# Side-chain substitutions in a minibinder against a RES family NAD+ phosphorylase

A phenylalanine set among aspartates marks a helix near the C-terminus of the target, a RES family NAD+ phosphorylase from Chromatiaceae. Together with nearby strands and loops, it forms a site where hydrophobic surface lies beside negative charge. The binder is a 66-residue miniprotein that meets this site with two helices. Every structure and every effect on binding described here is predicted by computation, not measured.

Target sequence: MTIPPPPAGGHHKLRLLRVPAGHAWYRVSHRRYGSALHFSKGSHARWNDPHGDYGVLYLADRPETAFAETFGHGLMKRLPPAADKFIMLIELQERHLYRIRSVRDLTIALFHGPGIPALNLDARLLTTLNYQCSQAWARWTCEAPAAPAAPDGLRYSSRALPGEGINTALFDRCRDALTEEDLGALDIWHSDTEDLDIFDILDTQGWGLV

Starting binder sequence: SELKRRLRPAIFQGMRALNQFFGDVREAVGGDEQQEEVDRVAFEVNKESHAAMKDLADRLVARAEQ

Modelled complex:
Amino acid sequence: MTIPPPPAGGHHKLRLLRVPAGHAWYRVSHRRYGSALHFSKGSHARWNDPHGDYGVLYLADRPETAFAETFGHGLMKRLPPAADKFIMLIELQERHLYRIRSVRDLTIALFHGPGIPALNLDARLLTTLNYQCSQAWARWTCEAPAAPAAPDGLRYSSRALPGEGINTALFDRCRDALTEEDLGALDIWHSDTEDLDIFDILDTQGWGLV
Amino acid sequence: SELKRRLRPAIFQGMRALNQFFGDVREAVGGDEQQEEVDRVAFEVNKESHAAMKDLADRLVARAEQ
Repeated sequence: MTIPPPPAGGHHKLRLLRVPAGHAWYRVSHRRYGSALHFSKGSHARWNDPHGDYGVLYLADRPETAFAETFGHGLMKRLPPAADKFIMLIELQERHLYRIRSVRDLTIALFHGPGIPALNLDARLLTTLNYQCSQAWARWTCEAPAAPAAPDGLRYSSRALPGEGINTALFDRCRDALTEEDLGALDIWHSDTEDLDIFDILDTQGWGLV
Repeated sequence: SELKRRLRPAIFQGMRALNQFFGDVREAVGGDEQQEEVDRVAFEVNKESHAAMKDLADRLVARAEQ
């Protein structure tokens, strides 16, 4: 069975969420980039524009999700089930956790929960490795007319941390509204609001350290 | 806990020292074949050392929280 392409119209069927100014997202980025605010283009990412007209910034709801999105995807394709897996200390030292906030309210299309059946879709859109389908739906969403605001991005379930992680893909039209805070290298990271640190993340996601 | 917050950074200090040692040996030997051997040994030593330090730290924290 195939995932249906987006229709020529029907944007009123999008379920939209207002994300208030000051809402926090998280992203892991290598320190060599000097910033986490780089919008991706090309066919390699699920929601990127198939035409290359705009970039997409991928953000996680929590540090645990950002970690899983950074280190989980490649290994899931390469490792036997339940195999021991390891991360090098230098990889933690070279990567920083960033907190991203918007200075204005953003309008986000829901591509999880009721937002999926509202479009007559199912979870295959979120799990397929054929990104042509998901990219077409992302472009359709980005082209939605304002009613009252055009979507600034879309929200979806994390494949790297399923059932718990929620990601947001932001279109670069909102670039000027975003701020970032560097929370430091992963190897020294700890939460400022919870009893949670990098050791907890490594333990719960099953990583040995080398 | 207080002990956990002291012991976890100590593990990273130990791992950093190991990385420094293997980095120095790697630089000193200079040849591709010898550097690959250093890298293979470093992986196994780092893995075993981290596991042992973590096991000790976890057991000590568990005892302190009884």

Each mutant is made from the best design so far, called the incumbent, and compared with it. All substitutions are in the binder, and residues numbered above 66 belong to the target.

## Arg8Lys

Predicted binding is weaker with Arg8Lys. In the starting design, this helix 1 arginine lies against the target's Asp197 and Phe199 and forms salt bridges with Asp197 and Asp200. The mutant cannot be placed reliably on the target, so its contacts are unknown. Positive charge alone appears insufficient, perhaps because lysine lacks the broad guanidinium group that can span neighbouring carboxylates.

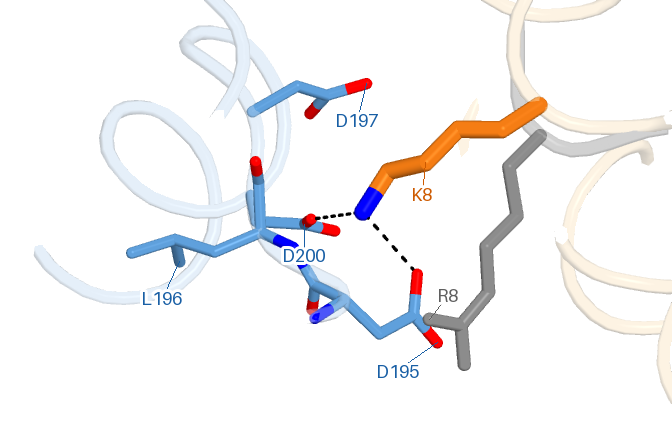
Arg8Lys near target Asp195, Leu196, Asp197 and Asp200, with the old binder laid onto the new pose, the old side chain gray, the new one orange and target residues blue. In every panel, a dashed line is a polar contact in that particular model; only those that persist from model to model count as bonds in the text.

## Arg8Asn

The Arg8Asn mutant also scores below the starting design, which remains the incumbent. Its position on the target is again uncertain. A short, neutral amide would be expected to supply neither the reach nor the charge of arginine.

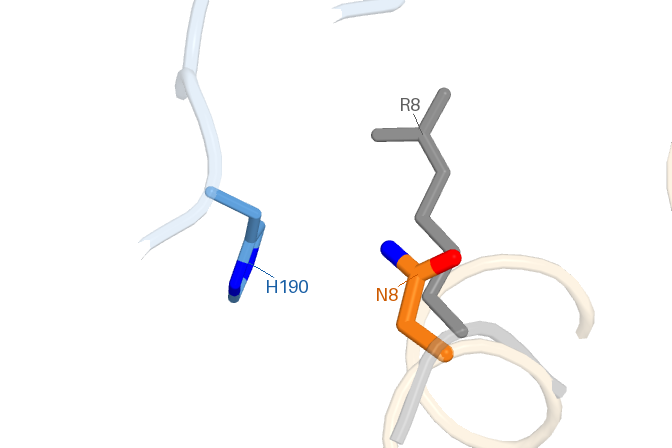
Arg8Asn with target His190, the old binder superimposed on the new pose.

## His50Tyr

His50Tyr brings a large predicted gain. The histidine, in helix 2, rests on the target's Leu209, whereas tyrosine touches both Leu209 and Phe199. The larger ring plausibly fills the space between a target strand and helix, covering hydrophobic surface on each. The binder's Lys54 also comes to lie on Phe199, although its Asp58 now sits near the like-charged Asp203. This mutant becomes the incumbent.

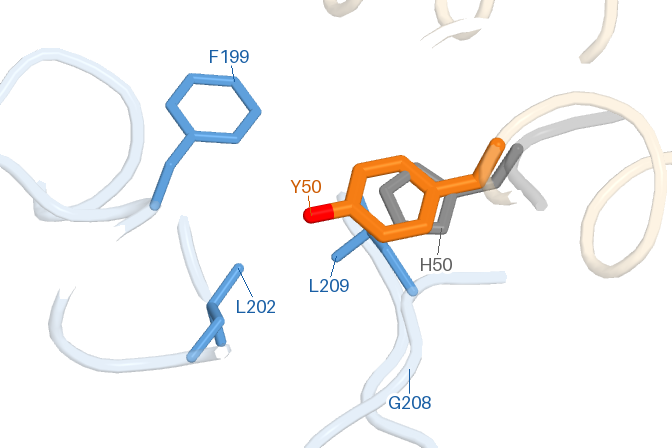
His50Tyr among target Phe199, Leu202, Gly208 and Leu209.

## Gly31Asp

Gly31Asp is predicted to be harmless but offers no advantage, and it is not retained. Position 31 lies in a loop of the binder, where neither residue keeps a steady contact with the target, which probably explains the indifference.

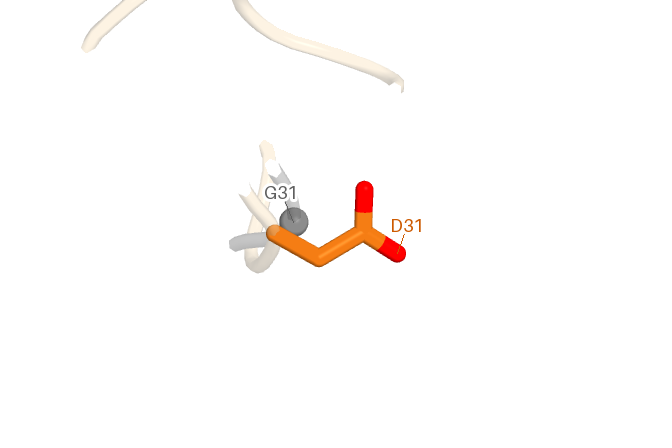
Gly31Asp, with no target residue close enough to be drawn.

## Phe43Leu

The modelled interface deteriorates with Phe43Leu. From helix 2, phenylalanine contacts the target strand residues Phe86 and Val210, but leucine keeps only Val210. New contacts elsewhere, from the binder's Arg5 to Glu194 and from its Tyr50 to Gly208, apparently do not make up for the lost aromatic pairing.

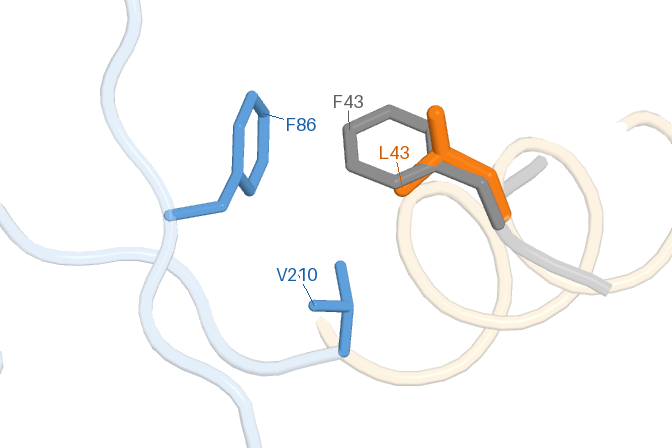
Phe43Leu beside target Phe86 and Val210.

## Phe43Tyr

Phe43Tyr is a predicted loss, so the incumbent still carries His50Tyr alone. Tyrosine holds Val210 but loses Phe86, while the binder's Lys47 gains contact with Val210. An aromatic ring is therefore not enough, and the added hydroxyl may be hard to accommodate in the orientation that reaches Phe86.

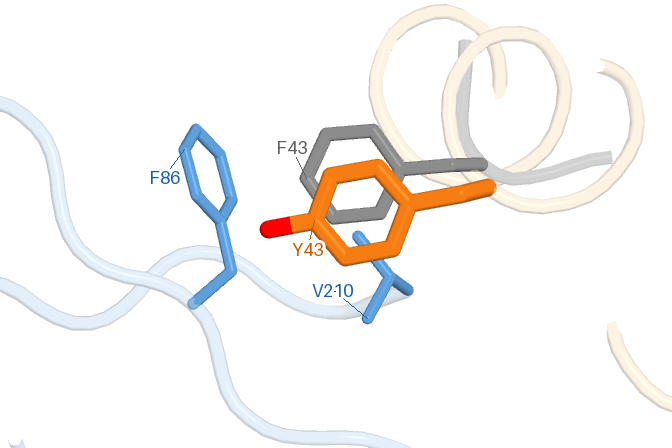
Phe43Tyr beside target Phe86 and Val210.

## Asn19Gln

With Asn19Gln, the modelled interface improves. Asparagine at this helix 1 position only grazes the target's Leu89. Glutamine, longer by one methylene, settles against Leu89 and forms a hydrogen bond with Gln93, suggesting that the amide needs the extra reach.

Elsewhere, the binder's Lys47, Tyr50 and Lys54 gain packing with Val210, Gly208 and Asp203, respectively. Its Phe12 loses contact with Asp187, and its Asp58 is no longer close to Asp203. The substitution joins His50Tyr in the incumbent.

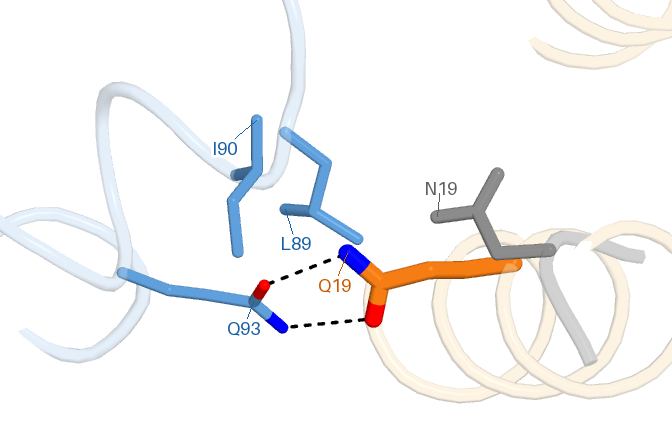
Asn19Gln with target Leu89, Ile90 and Gln93.

## Arg8Leu

Arg8Leu is predicted to be harmful and is set aside. Leucine lies against the target's Asp197, Ile198 and Phe199, so packing survives, but the salt bridges from this position to Asp197 and Asp200 disappear. The binder's Lys4 pairs with Asp200 without rescuing the mutant. Taken with the lysine and asparagine mutants, this suggests that position 8 depends on arginine's combination of charge, length and shape.

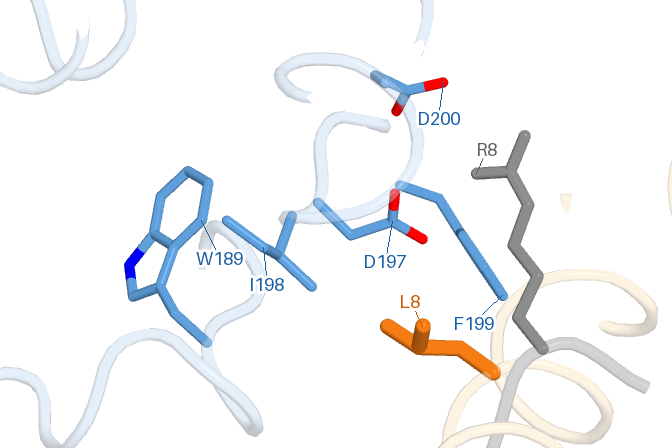
Arg8Leu with target Trp189, Asp197, Ile198, Phe199 and Asp200.

## Asn46Ser

The Asn46Ser mutant scores below the incumbent. Both side chains reach the target's Val210 from helix 2, so their own contacts do not explain the difference. The binder's neighbouring Lys47 does lose Val210, which may indicate a looser local fit. Asparagine stays.

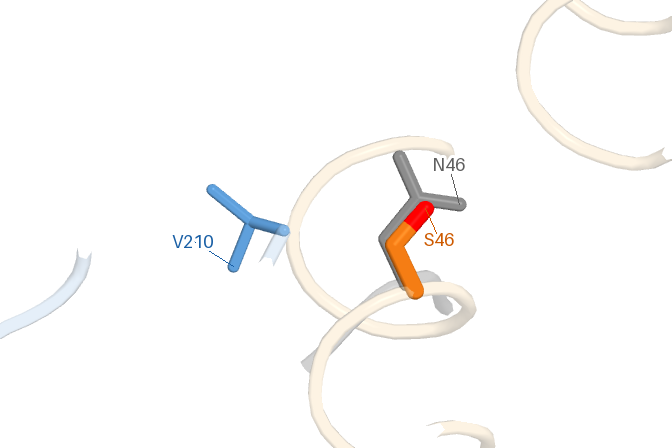
Asn46Ser next to target Val210.

## Tyr50Gln

Predicted binding is much weaker after Tyr50Gln, and tyrosine is kept. Its ring spans the target's Phe199, Gly208 and Leu209, while glutamine contacts only Phe199, adding a hydrogen bond to that residue's backbone.

The whole binder also shifts. Its Arg8 and Ile11 leave Phe199, Arg8 exchanges the Asp200 salt bridge for one with Asp195 and touches His190, and Lys4 also pairs with Asp195. A broad ring at position 50 thus seems to help seat both helices.

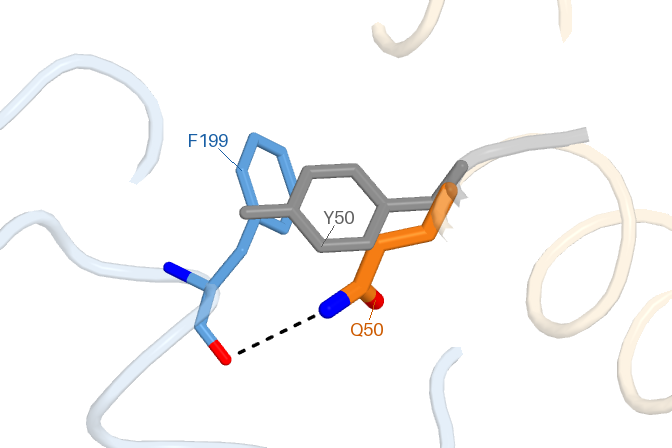
Tyr50Gln at target Phe199, with the old binder overlaid on the new pose.

## Gln19Tyr

Gln19Tyr produces a predicted loss and is not carried forward. Tyrosine lies against the target's Leu89 and Val210 and hydrogen-bonds to the backbone of both, but gives up the bond to Gln93. The binder also loses the salt bridge from Arg16 to Asp187 and the packing of Lys54 on Asp203, which its Asp58 again approaches. The ring may win its contacts at the expense of more useful ones.

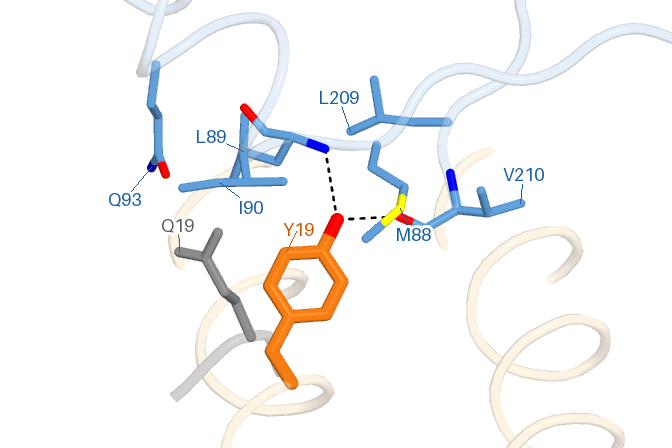
Gln19Tyr among target Met88, Leu89, Ile90, Gln93, Leu209 and Val210.

## Phe43Ile

Phe43Ile weakens predicted binding, leaving the incumbent unchanged. Isoleucine loses the target's Phe86 and makes only glancing contact with Val210, although the binder's Phe12 regains Asp187. This hydrophobic but β-branched side chain probably holds its bulk too near the helix to replace the ring.

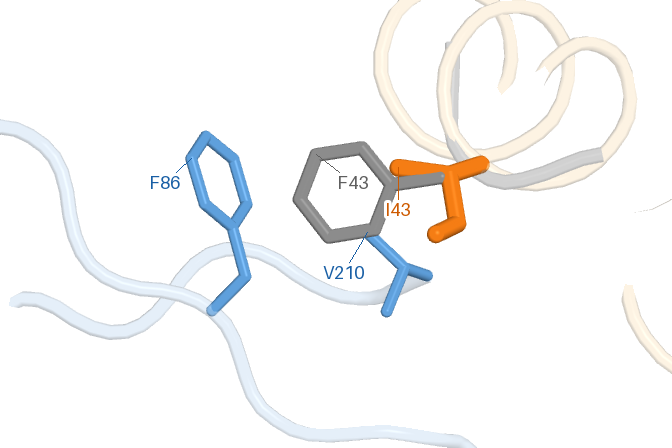
Phe43Ile beside target Phe86 and Val210.

## Phe43Leu in the Gln19 background

Made in the incumbent that now includes Gln19, Phe43Leu again scores below its parent and is dropped. As before, leucine retains the target's Val210 but not Phe86. Leucine, tyrosine and isoleucine all lose Phe86, making that contact the likeliest reason phenylalanine is preferred.

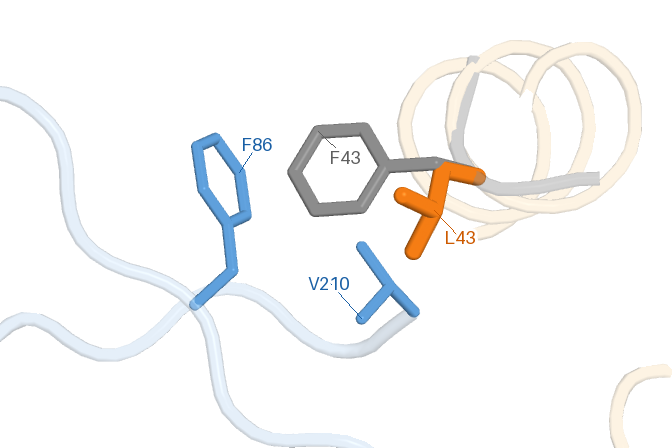
Phe43Leu with target Phe86 and Val210.

## Asp58Trp

Asp58Trp leaves predicted binding about the same, and aspartate remains. In helix 2, it scarcely reaches the target's Phe199, whereas tryptophan rests against that ring. The binder's Arg16 adds a hydrogen bond to the Asp187 backbone, and its Lys54 loses packing with Asp203. These changes may cancel, or further cover for Phe199 may be worth little.

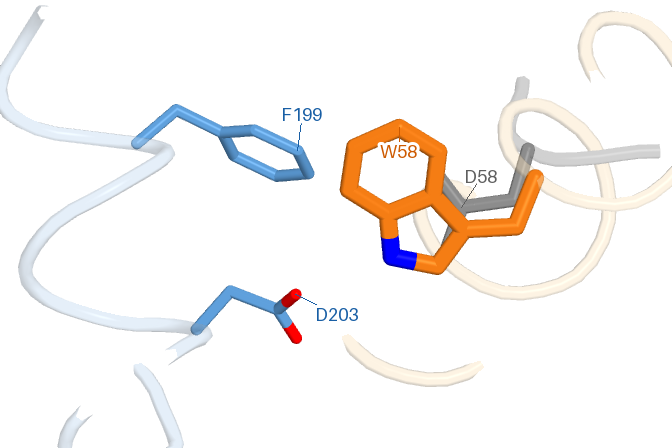
Asp58Trp near target Phe199 and Asp203.

## Asn46Tyr

The modelled interface deteriorates sharply with Asn46Tyr, which is discarded. Tyrosine touches the target's Val210 just as asparagine does, and the contacts offer no explanation. Since the smaller serine also fares worse, the position may suit a side chain of intermediate size.

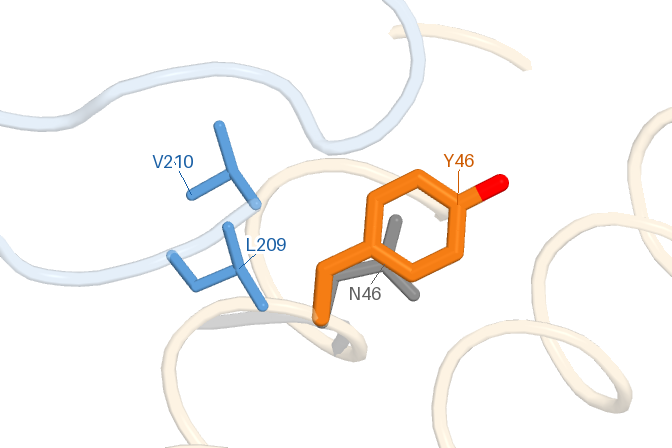
Asn46Tyr near target Leu209 and Val210.

## Phe12Leu

Predicted binding is stronger with Phe12Leu. In the incumbent, this helix 1 phenylalanine contacts the target's Ile198, Phe199 and Leu209. Leucine keeps Phe199 and trades the others for the loop residues Asp187 and Ile188, so a smaller, branched side chain may fit better against that loop. The gain comes even though the binder's Lys54 loses packing with Asp203 and its Asp58 moves close to that carboxylate. The new incumbent combines Leu12, Gln19 and Tyr50.

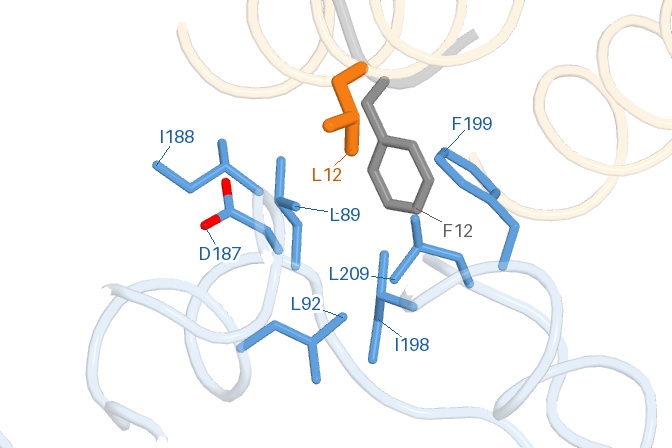
Phe12Leu among target Leu89, Leu92, Asp187, Ile188, Ile198, Phe199 and Leu209.

## Arg16Pro

Arg16Pro causes a large predicted loss and is not kept. Arginine forms a salt bridge with the target's Asp187, while proline makes no lasting contact. Along helix 1, Arg8 loses packing with Asp197 and Gln19 loses its hydrogen bond to Gln93, though Lys4 gains a salt bridge with Asp200. Proline cannot donate a backbone hydrogen bond and probably disturbs the helix, an effect this mutant cannot separate from the loss of charge.

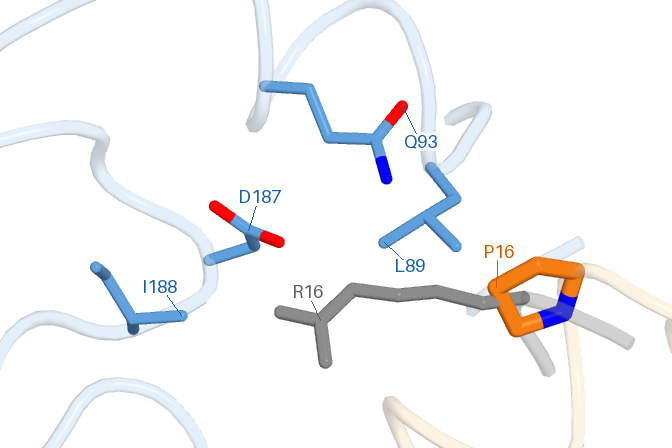
Arg16Pro with target Leu89, Gln93, Asp187 and Ile188.

## Met15Thr

Met15Thr is predicted to be very harmful, so methionine stays. It extends from helix 1 to the target's Leu209 and Val210. Threonine touches Leu89 and Leu209 but misses Val210, and the binder's Leu12 comes away from Phe199. A short, polar side chain with a lower helix propensity probably leaves this hydrophobic region poorly filled.

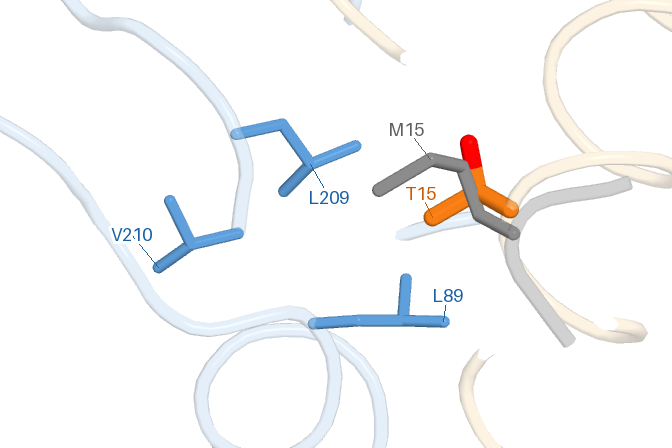
Met15Thr with target Leu89, Leu209 and Val210.

## Phe12Leu, Asn19Gln and His50Tyr together

The best design of the series carries Phe12Leu, Asn19Gln and His50Tyr. It scores far above the starting design, and its interface is modelled with confidence.

Final binder sequence: SELKRRLRPAILQGMRALQQFFGDVREAVGGDEQQEEVDRVAFEVNKESYAAMKDLADRLVARAEQ

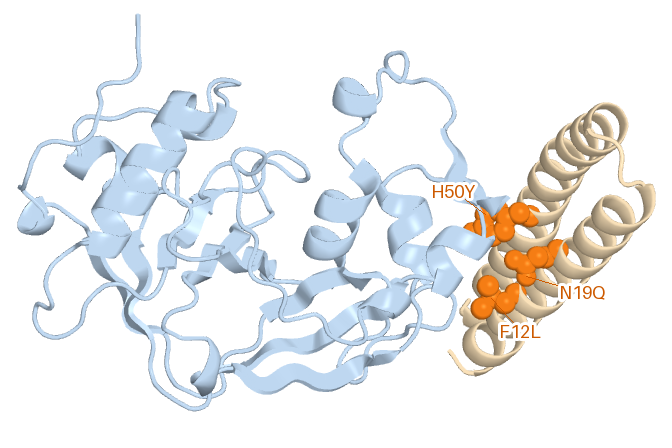
The whole final complex, with the target pale blue, the binder pale orange and the side chains that differ from the start as orange spheres.

The predictions favor a binder that covers the target's Phe199, Leu209, Val210 and Phe86 with side chains of particular shapes. On helix 2, this means tyrosine at position 50 to span Phe199, Gly208 and Leu209, phenylalanine at 43 to reach Phe86, and a medium-sized asparagine at 46 beside Val210. On helix 1, it means leucine in preference to phenylalanine at 12 and the long, nonpolar methionine at 15.

Around this core, the models favor arginine at 8 for Asp197 and Asp200 and glutamine at 19 for Leu89 and Gln93. Arginine at 16 pairs with Asp187, although it is compared only with proline. The binder's Ile11, Lys47 and Lys54 also contact the target but are untested, while the substitutions tried at 31 and 58 make little difference.

The predictions disfavor proline within helix 1, replacing Arg8 even with lysine, a shorter polar side chain at 15 or 50, tyrosine at 19 or 46, serine at 46, and any substitution at 43 that gives up Phe86.